# Side Chains at the Interface of an Antibody and a Methionine–tRNA Ligase

The target is the methionine–tRNA ligase of Candidatus Roizmanbacteria, or possibly one domain of it.

Target sequence: MDKNTIGFKDFEKLDLRIGEVKDATPVEGSRKLMMLTVDFGTYREPATILAGILEIYNKEDVVGKKFIFVANLEPKEMAGALSNGMMLAADVENEPFLLEVPQKLANGSQVC

Starting antibody Fv, each chain numbered sequentially: VH: QVQLQESGPGLVAPSQSLSITCTVSGFSLTSYTMNWVRQPPGKGLEWLGMIARKGYTLYNSALKSRLSISKDNSKSQVFLKMNSLHTDDTARYYCARFKRDSFDYWGQGTTVTVSS VL: DIVLTQSPASLSASVGETVTITCRASGNIDKDLAWYQQKQGKSPQLLVYYASKLADGVPSRFSGSGSGTQYSLKINSLQPDDFGSYYCQHSIGLLTFGGGTKLEIK

In silico complex, binder last:
């Protein structure tokens, strides 16, 4: 389904940041949800972010690695836990594939 | 060509353990979540549990204390173990491949009868 | 855990008729619903995934629909090969099947 065209001001609403996953644990009773503890350096306090990656990835695939996050989403309850952002991933046939970014990038760096 | 085949003991005594092997071909266990489902005679389907691509397991909450699922990717085998069998565990046991939140391929199943 | 309730539990129909089987979820499953056909003595076979998408090789006289908590499988112009049992399934959290619907020849 096609999405409508947007202006640059709509894109500017997204707070896209480099984050480092410091911890990752499966959400109890969930087939898909991994609970991530994400460090954004001095930009903001660490955030808990839920990601539907558990069928494909484990803790060792993500901890200590850096990814792009949407840092300014409204908190959302999922499977009894609160998510304070979103991990960006490629969606290939409804399966998430992670987009790891270079380690040299500082936590909290802006993405545009 | 995708194939799944279950192999089990047939007849087992109560209080003993059940071990079933699912052997797959035509795909890699590193690329799909595998599931176990059973069906008692004349009854519906009951999900038992799963093993994800990287080894995460999740079980039916009512059976969790008695179940163990594991796999050997190099041998293309998935294993189900169930302890402390009851006569109510008599069923046809299936392994099934999971994709798009559904089971796209099933084995033929193997019947296990729990009886003295 | 989200429970699936199928209705009717059994249904008699003639070749050429159109039938509808329903599956109701105790909570929102957001189209995470699959339908399976099981013929006597055989393994289940996938008919529909994501509520409305036909699996490969499934005839177009089968259709799935619904959203939220209410879902249906419709079979147009029943063929002799369509008689058997039908199950719905979701995988929100833990995976659950509906209780099944037995479709019998009248």
């Amino acid at each position: 389904m096609d999405k409508n065209t947007i202006g640059f001001k709509d894109f500017e609403k997204l707070d896209l940041r480099i984050g480092e996953v410091k911890d990752a644990t499966p959400v109890e009773g969930s087939r898909k949800l991994m609970m991530l503890t994400v460090d954004f350096g001095t930009y903001r306090e660490p955030a808990t972010i839920l990601a539907g990656i558990l069928e494909i990835y484990n803790k060792e695939d993500v901890v200590g690695k850096k990814f792009i996050f949407v840092a300014n989403l409204e908190p959302k309850e999922m499977a009894g836990a609160l998510s304070n952002g979103m991990m960006l991933a490629a969606d290939v046939e409804n399966e998430p594939f992670l987009l790891e970014v270079p380690q040299k990038l500082a936590n909290g760096s802006q993405v545009c | 060509q995708v194939q799944l085949q279950e192999s089990g003991p047939g007849l087992v005594a109560p209080s003993q353990s059940l071990s079933i092997t699912c052997t797959v071909s035509g795909f890699s266990l590193t690329s799909y979540t595998m599931n176990w489902v059973r069906q008692p005679p004349g009854k519906g389907l009951e999900w038992l549990g799963m093993i994800a691509r990287k080894g995460y397991t999740l079980y039916n909450s009512a059976l969790k204390s008695r179940l163990s699922i594991s796999k050997d990717n190099s041998k293309s085998q998935v294993f189900l173990k169930m302890n402390s069998l009851h006569t109510d565990d008599t069923a046809r046991y299936y392994c099934a491949r999971f994709k798009r939140d559904s089971f796209d391929y099933w084995g033929q199943g193997t019947t296990v009868t729990v009886s003295s | 855990d989200i429970v699936l309730t199928q209705s009717p539990a059994s249904l008699s129909a003639s070749v050429g008729e159109t039938v509808t089987i329903t599956c109701r979820a105790s909570g929102n499953i957001d189209k995470d619903l699959a339908w399976y056909q099981q013929k006597q003595g055989k393994s289940p076979q996938l008919l529909v995934y994501y509520a409305s998408k036909l699996a490969d090789g499934v005839p177009s006289r089968f259709s799935g629909s619904g959203s939220g908590t209410q879902y249906s499988l419709k079979i147009n112009s029943l063929q002799p090969d369509d008689f058997g049992s039908y199950y719905c399934q979701h995988s929100i959290g833990l995976l659950t099947f509906g209780g099944g619907t037995k479709l019998e020849i009248k």

Every structure here, and every change in binding, is a computed prediction and not a measurement.

## CDR-H2 and CDR-H3 around P26, R31 and L54

The first mutant carries VH Y56G and VL L95F. In the template, VH Y56 lies against target P26 and L54, and its side chain H-bonds to the backbone of S30. VL L95 has no steady contact. Within the binder, the Y56G and L95F change is predicted to decrease its affinity for the target sharply. The model finds no reliable placement for either new residue. Glycine has no side chain to replace the tyrosine's packing or H-bond, which may explain the drop, though L95F is not tested apart from it. The template stays as it was.

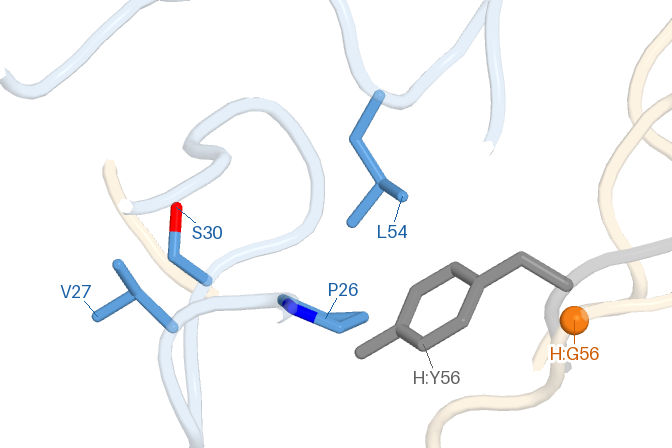
VH Y56G, with target residues P26, V27, S30 and L54; the old side chain is gray, the new one orange and the target blue. Dashes in these pictures mark polar contacts in a single prediction; the description keeps to bonds found in a majority of the models.

The next mutant combines VH F98L, VH D101I and VL L94F. VH F98 packs against target R31 and E55. VH D101 forms a salt bridge with K32, although it also sits near the like charge of E55. VL L94 only grazes G29. Due to F98L, D101I and L94F, the interaction is expected to be severely undermined. Again the modelled pose is too uncertain to read contacts from. Isoleucine has no charge to pair with K32, a plausible part of the loss, but the three swaps cannot be separated. The template is unchanged.

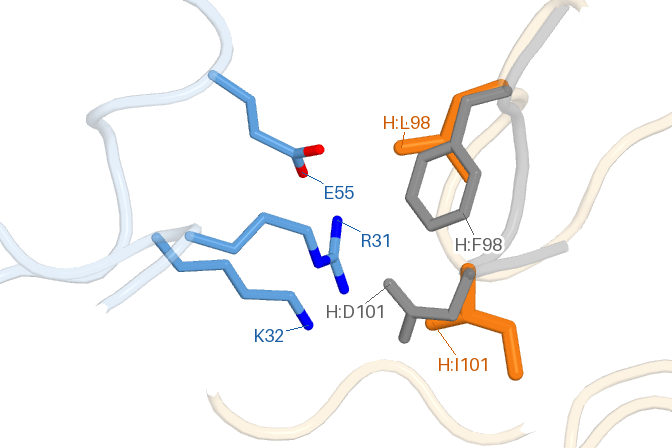
VH F98L and D101I, with target residues R31, K32 and E55.

Three VH swaps come next: Y56T, L58F and F98T. Y56 and F98 have the contacts already described, and L58 packs against target G29 and R31. Our model suggests that Y56T, L58F and F98T together greatly hinder recognition of the target. T56 reaches only L54, and T98 holds no steady contact. F58 does pack on S30, R31 and L54, while elsewhere VH M50 gains packing on E55 and VL G93 a backbone-to-backbone H-bond with R31. The likely cost is the loss of two aromatic rings, which the small threonines cannot replace. The template is kept.

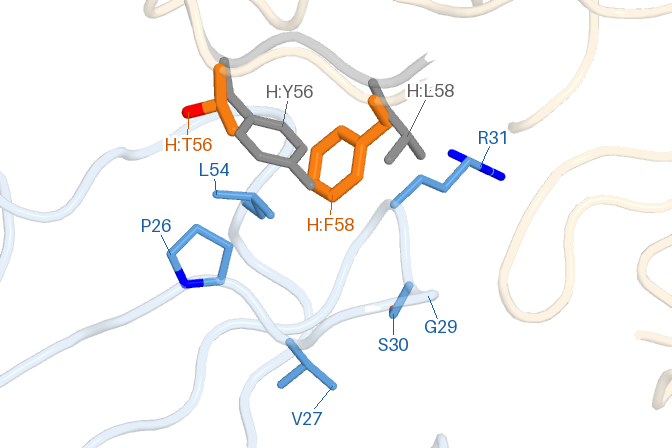
VH L58F and Y56T, with target residues P26, V27, G29, S30, R31 and L54.

## CDR-H2 beside I56, E95 and F97

This mutant pairs VH R53W with VL G93Q. VH R53 shares a backbone-to-backbone H-bond with target E55, packs on I56 and forms a salt bridge with E95. VL G93 skims G29, S30 and R31. Within the binder, the R53W and G93Q change is predicted to increase its affinity for the target. W53 keeps the backbone bond and packs on E55, I56 and F97, giving up the salt bridge. Q93 gains a backbone-to-backbone H-bond with R31, and VH T33 now H-bonds to E55. A large aromatic side chain suits hydrophobic I56 and F97, which may outweigh the lost charge pair, though G93Q could also contribute. Both swaps enter the template.

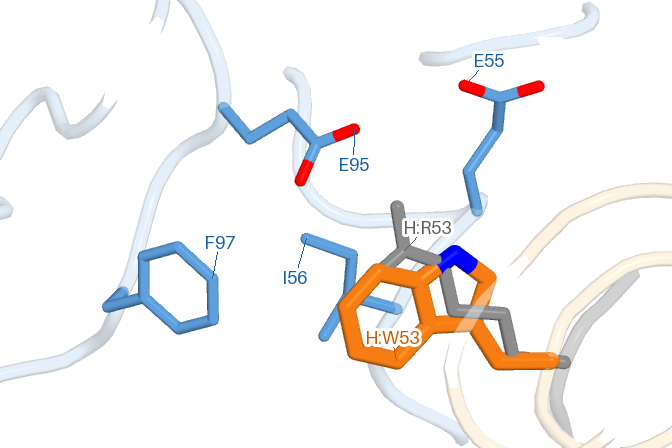
VH R53W, with target residues E55, I56, E95 and F97.

## CDR-H1 and CDR-H3 near E55 and K32

VH T33N and D101E are tried together. T33 H-bonds to target E55; D101 now forms salt bridges with R31 and K32 and an H-bond to N94. Due to T33N and D101E, the interaction is expected to be severely undermined. No dependable pose emerges. Glutamate keeps the negative charge but is longer, so the fit around D101 may be sensitive to length; T33N is an equally open suspect. Neither swap is adopted.

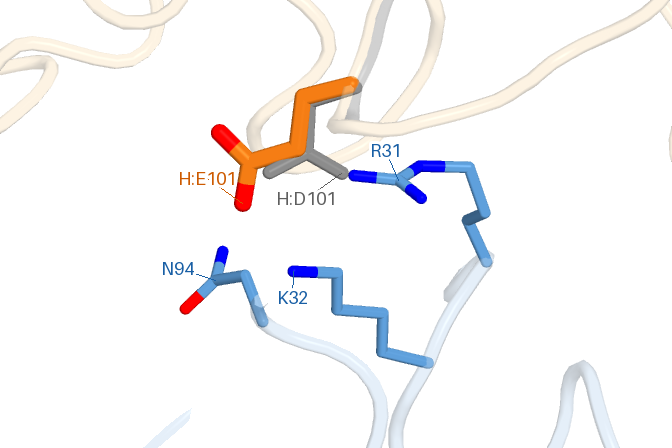
VH D101E laid onto the earlier design's pose, with target residues R31, K32 and N94.

## VH 58 and its neighbors

The next mutant has VH L58F and R100K. L58 packs on target G29 and R31, while R100 makes only slight contact with E93. Our model suggests that L58F and R100K hardly affect recognition of the target. F58 packs on S30, R31 and L54, and K100 lies loosely near E93 and E95. VH T33, K54 and Y56 gain packing on E55, Y57 and N58 respectively, but Y56 loses its H-bond to the S30 backbone. That loss may offset the added packing. The template remains in place.

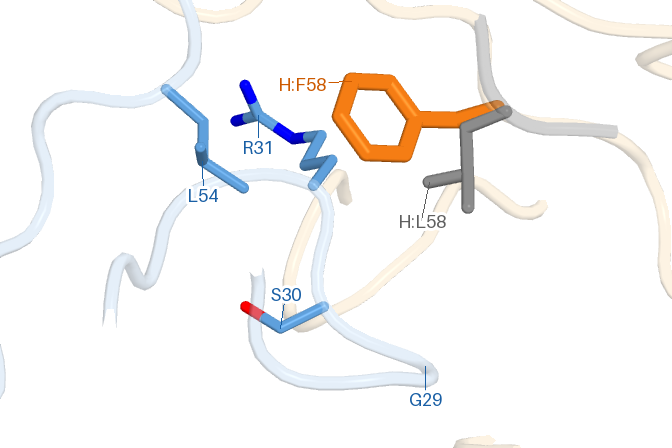
VH L58F, with target residues G29, S30, R31 and L54.

The same two VH swaps, L58F and R100K, return with VL I92L added. The VH residues start from the contacts just described, and VL I92 has no steady contact with the target. Within the binder, the L58F, R100K and I92L change is predicted to decrease its affinity for the target sharply. No trustworthy pose comes with it. Since the VH pair alone is nearly neutral, the comparison points to I92L. The contacts do not explain why; a residue that doesn't touch the target may still help shape its loop. None of the three is carried forward.

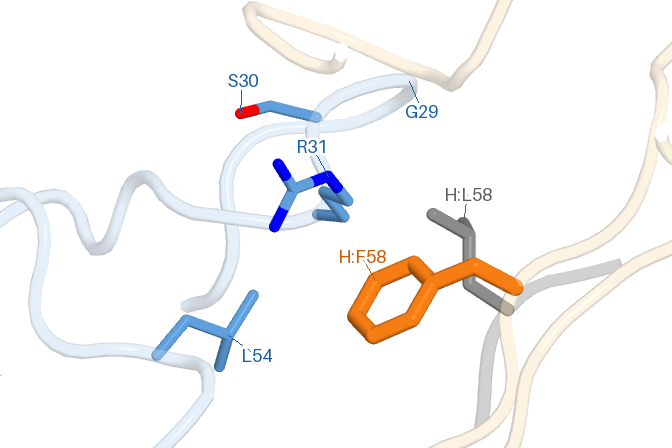
VH L58F in the mutant that also carries VL I92L, with target residues G29, S30, R31 and L54.

## CDR-H1 and CDR-H2 against E55

VH T33V is paired with VL S52D. T33 H-bonds to target E55, and S52 has no steady contact. Due to T33V and S52D, the interaction is expected to be essentially undisturbed. V33 packs on E55 in place of the H-bond, D52 still touches nothing steadily, and VH F98 loses its packing on E55. Valine's packing may roughly repay the lost polar contact. The template does not change.

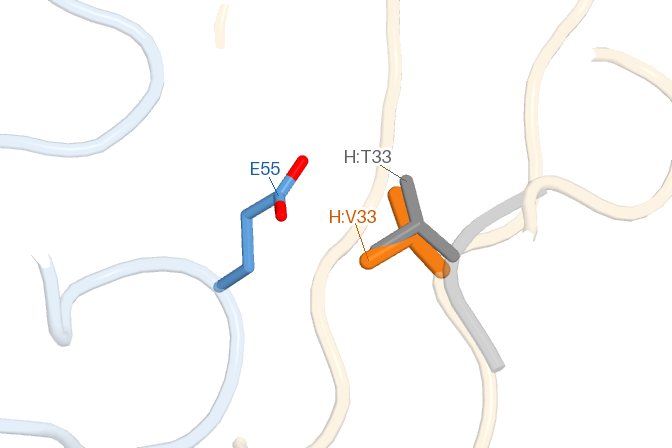
VH T33V, with target residue E55.

Next come VH A52G and R100K. A52 packs on target E55, and R100 lightly touches E93. Our model suggests that A52G and R100K hinder recognition of the target. G52 barely meets E55, whereas K100 packs on E93. Losing alanine's small methyl group is the likelier cause, since R100K also appears in a near-neutral mutant, but the two are not separated here. Both swaps are left out.

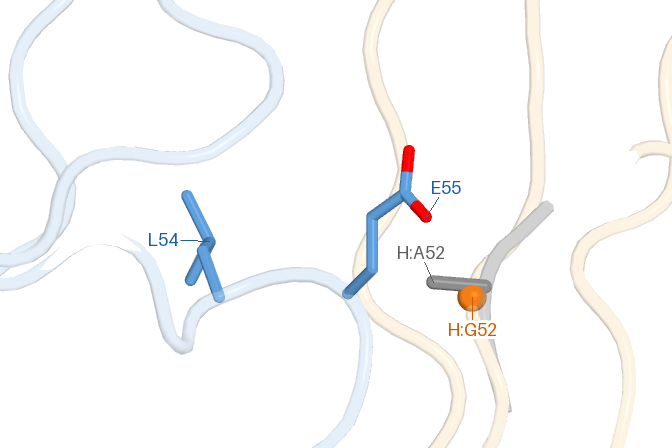
VH A52G, with target residues L54 and E55.

## R31 between the two chains

VH F98I is combined with VL D32I. F98 packs on target R31 and E55, and D32 forms a salt bridge with R31. Within the binder, the F98I and D32I change is predicted to leave its affinity for the target about the same. I98 only brushes R31 and E55, and I32 has no steady contact. The contacts alone do not explain why losing a salt bridge and an aromatic ring costs so little. The template is retained.

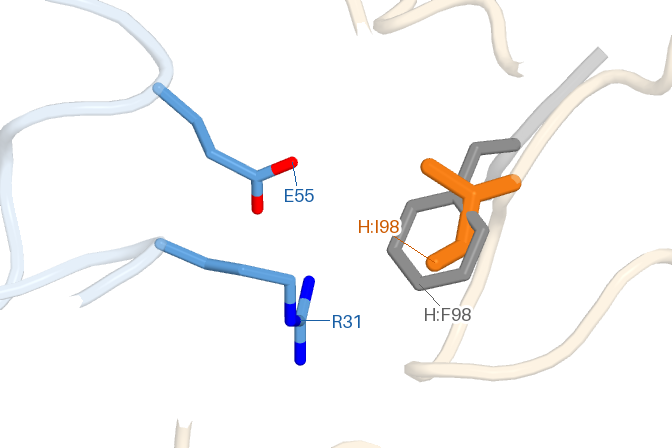
VH F98I, with target residues R31 and E55.

This mutant joins VH T33V and L58F with VL L94E. T33 H-bonds to target E55, L58 packs on G29 and R31, and L94 just reaches G29. Due to T33V, L58F and L94E, the interaction is expected to be reinforced. V33 packs on E55, F58 covers G29, S30 and R31, and E94 has no steady contact. VH Y56 and VL L95 gain packing on R31, and the backbone of VL Q93 still H-bonds to R31. In exchange, VH F98 leaves E55 and VH D101 loses its salt bridge with R31. The broader phenylalanine ring probably helps, though the gain belongs to the set. All three swaps join the template.

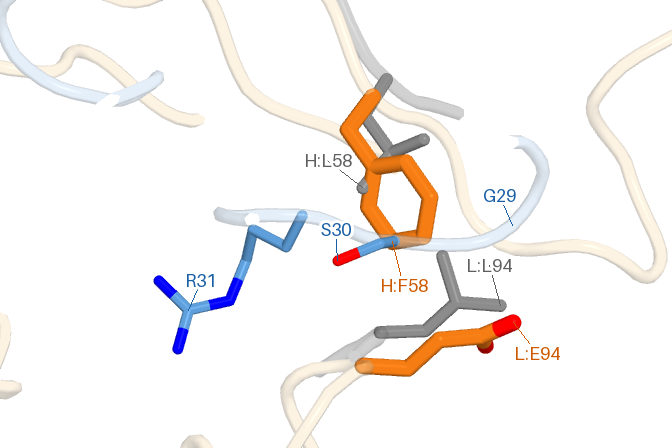
VH L58F and VL L94E, with target residues G29, S30 and R31.

## VH 56 and VL 50

Two tyrosines become phenylalanines: VH Y56F and VL Y50F. Y56 packs on target P26, R31 and L54 and H-bonds to the S30 backbone, while Y50 packs on N94. Our model suggests that Y56F and Y50F enhance recognition of the target. F56 keeps all three packing contacts without the H-bond, and F50 packs on E93 as well as N94. VH R100 gains packing on E93, while VH K99 loses its salt bridge there. At VH 56 the ring seems to matter more than the hydroxyl. Both swaps are carried forward.

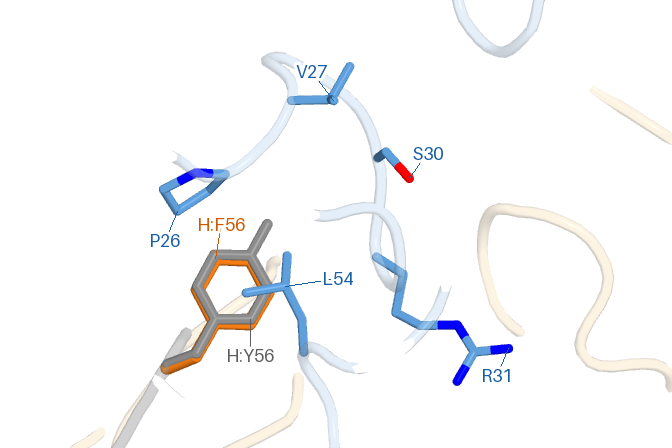
VH Y56F, with target residues P26, V27, S30, R31 and L54.

## CDR-H2 and CDR-L3 around R31

VH A52H is tried with VL S91Q. A52 packs on target E55; S91 H-bonds to R31 through both its backbone and its side chain. Within the binder, the A52H and S91Q change is predicted to decrease its affinity for the target sharply. The pose is unreliable. Both new side chains are much larger and may crowd the interface, but neither is tested alone. The template stands.

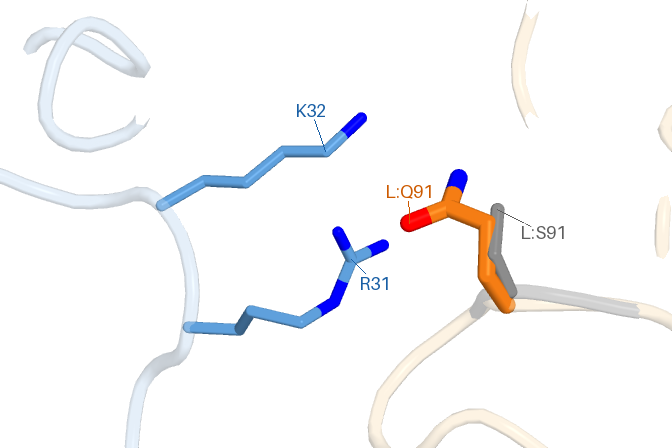
VL S91Q laid onto the earlier design's pose, with target residues R31 and K32.

The next pair is VH A52Q and F58L. A52 packs on target E55, and F58 on G29, S30 and R31. Due to A52Q and F58L, the interaction is expected to be severely undermined. Q52 H-bonds to the R31 backbone and packs on L54 and E55, but L58 keeps only R31. VH F98 and D101 pick up contacts with R31, with D101 again close to the like charge of E55. Meanwhile VH F56 loses R31, and R100 loses its packing and salt bridge with E93. The smaller leucine covers less surface, and the new H-bond evidently does not compensate. Neither swap is kept.

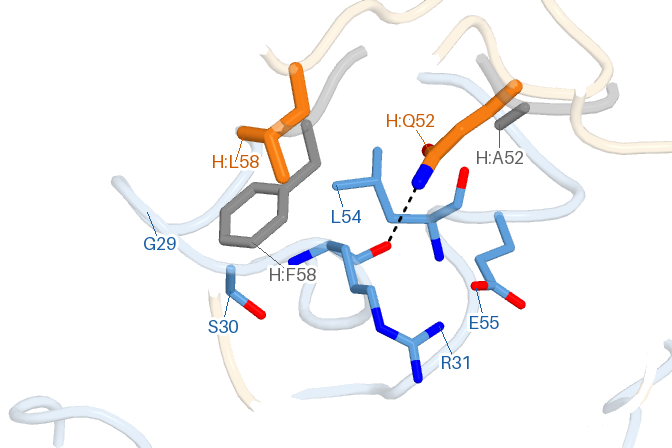
VH F58L and A52Q, with target residues G29, S30, R31, L54 and E55.

Another mutant carries VH F58H, VL S91F and VL L95N. F58 packs on target G29, S30 and R31, S91 makes its two H-bonds to R31, and L95 packs on R31. Our model suggests that F58H, S91F and L95N together greatly hinder recognition of the target. No placement is clear enough to interpret. Phenylalanine at VL 91 cannot supply the serine side chain's H-bond, one possible cause among three. The template is not altered.

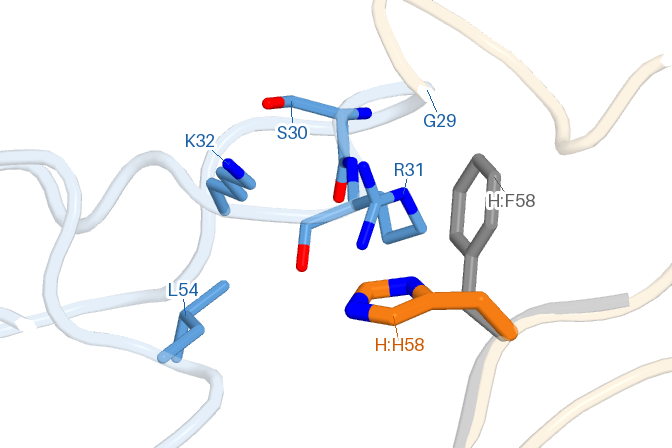
VH F58H laid onto the earlier design's pose, with target residues G29, S30, R31, K32 and L54.

## The complete interface

The best design is therefore the template formed with VH Y56F and VL Y50F. It also carries VH T33V, R53W and L58F, and VL G93Q and L94E. Its predicted binding is far stronger than that of the starting antibody.

Final design: VH: QVQLQESGPGLVAPSQSLSITCTVSGFSLTSYVMNWVRQPPGKGLEWLGMIAWKGFTFYNSALKSRLSISKDNSKSQVFLKMNSLHTDDTARYYCARFKRDSFDYWGQGTTVTVSS VL: DIVLTQSPASLSASVGETVTITCRASGNIDKDLAWYQQKQGKSPQLLVYFASKLADGVPSRFSGSGSGTQYSLKINSLQPDDFGSYYCQHSIQELTFGGGTKLEIK

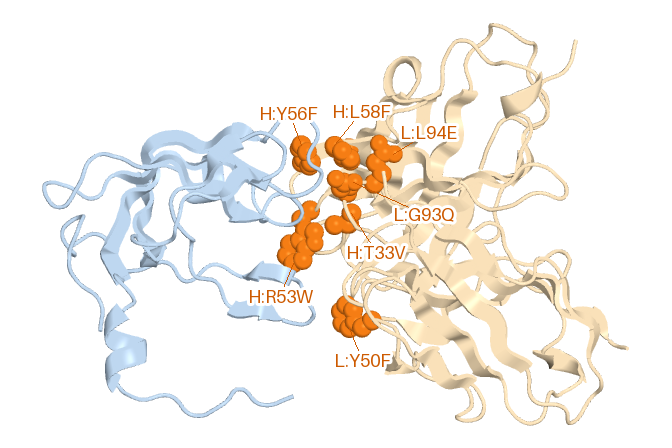
The whole final complex, with the target pale blue, the binder pale orange and the side chains that differ from the start shown as orange spheres.

## What this target wants from a binder

The predictions favor aromatic rings along CDR-H2. At VH 56, phenylalanine or tyrosine packs on P26 and L54, while glycine and threonine appear only in much weaker mutants. At VH 58, phenylalanine covers G29, S30 and R31; it cannot rescue every combination, but leucine or histidine in its place accompanies a steep loss. Tryptophan at VH 53 suits I56 and F97.

Between these rings, VH 52 favors small alanine: glycine, histidine and glutamine all come with losses, though never alone. At VH 33, valine or threonine can meet E55, while asparagine is suspect.

Charge matters at the edges. Aspartate at VH 101 faces K32, and both isoleucine and the longer glutamate occur in failing combinations. In the final model, VH K54, K99 and R100 pair with D61, E95 and E93, so positive side chains look well placed there.

On VL, the predictions favor keeping serine at 91 and leucine at 95, both beside R31, and phenylalanine at 50 against E93 and N94. Isoleucine at 92 deserves protection even without touching the target, because adding I92L turns a near-neutral mutant into a much weaker one. The things to avoid are shrinking the CDR-H2 rings, enlarging VH 52 and removing the negative charge at VH 101. Most of these swaps were tested in company, so each lesson is a lead and not a proof.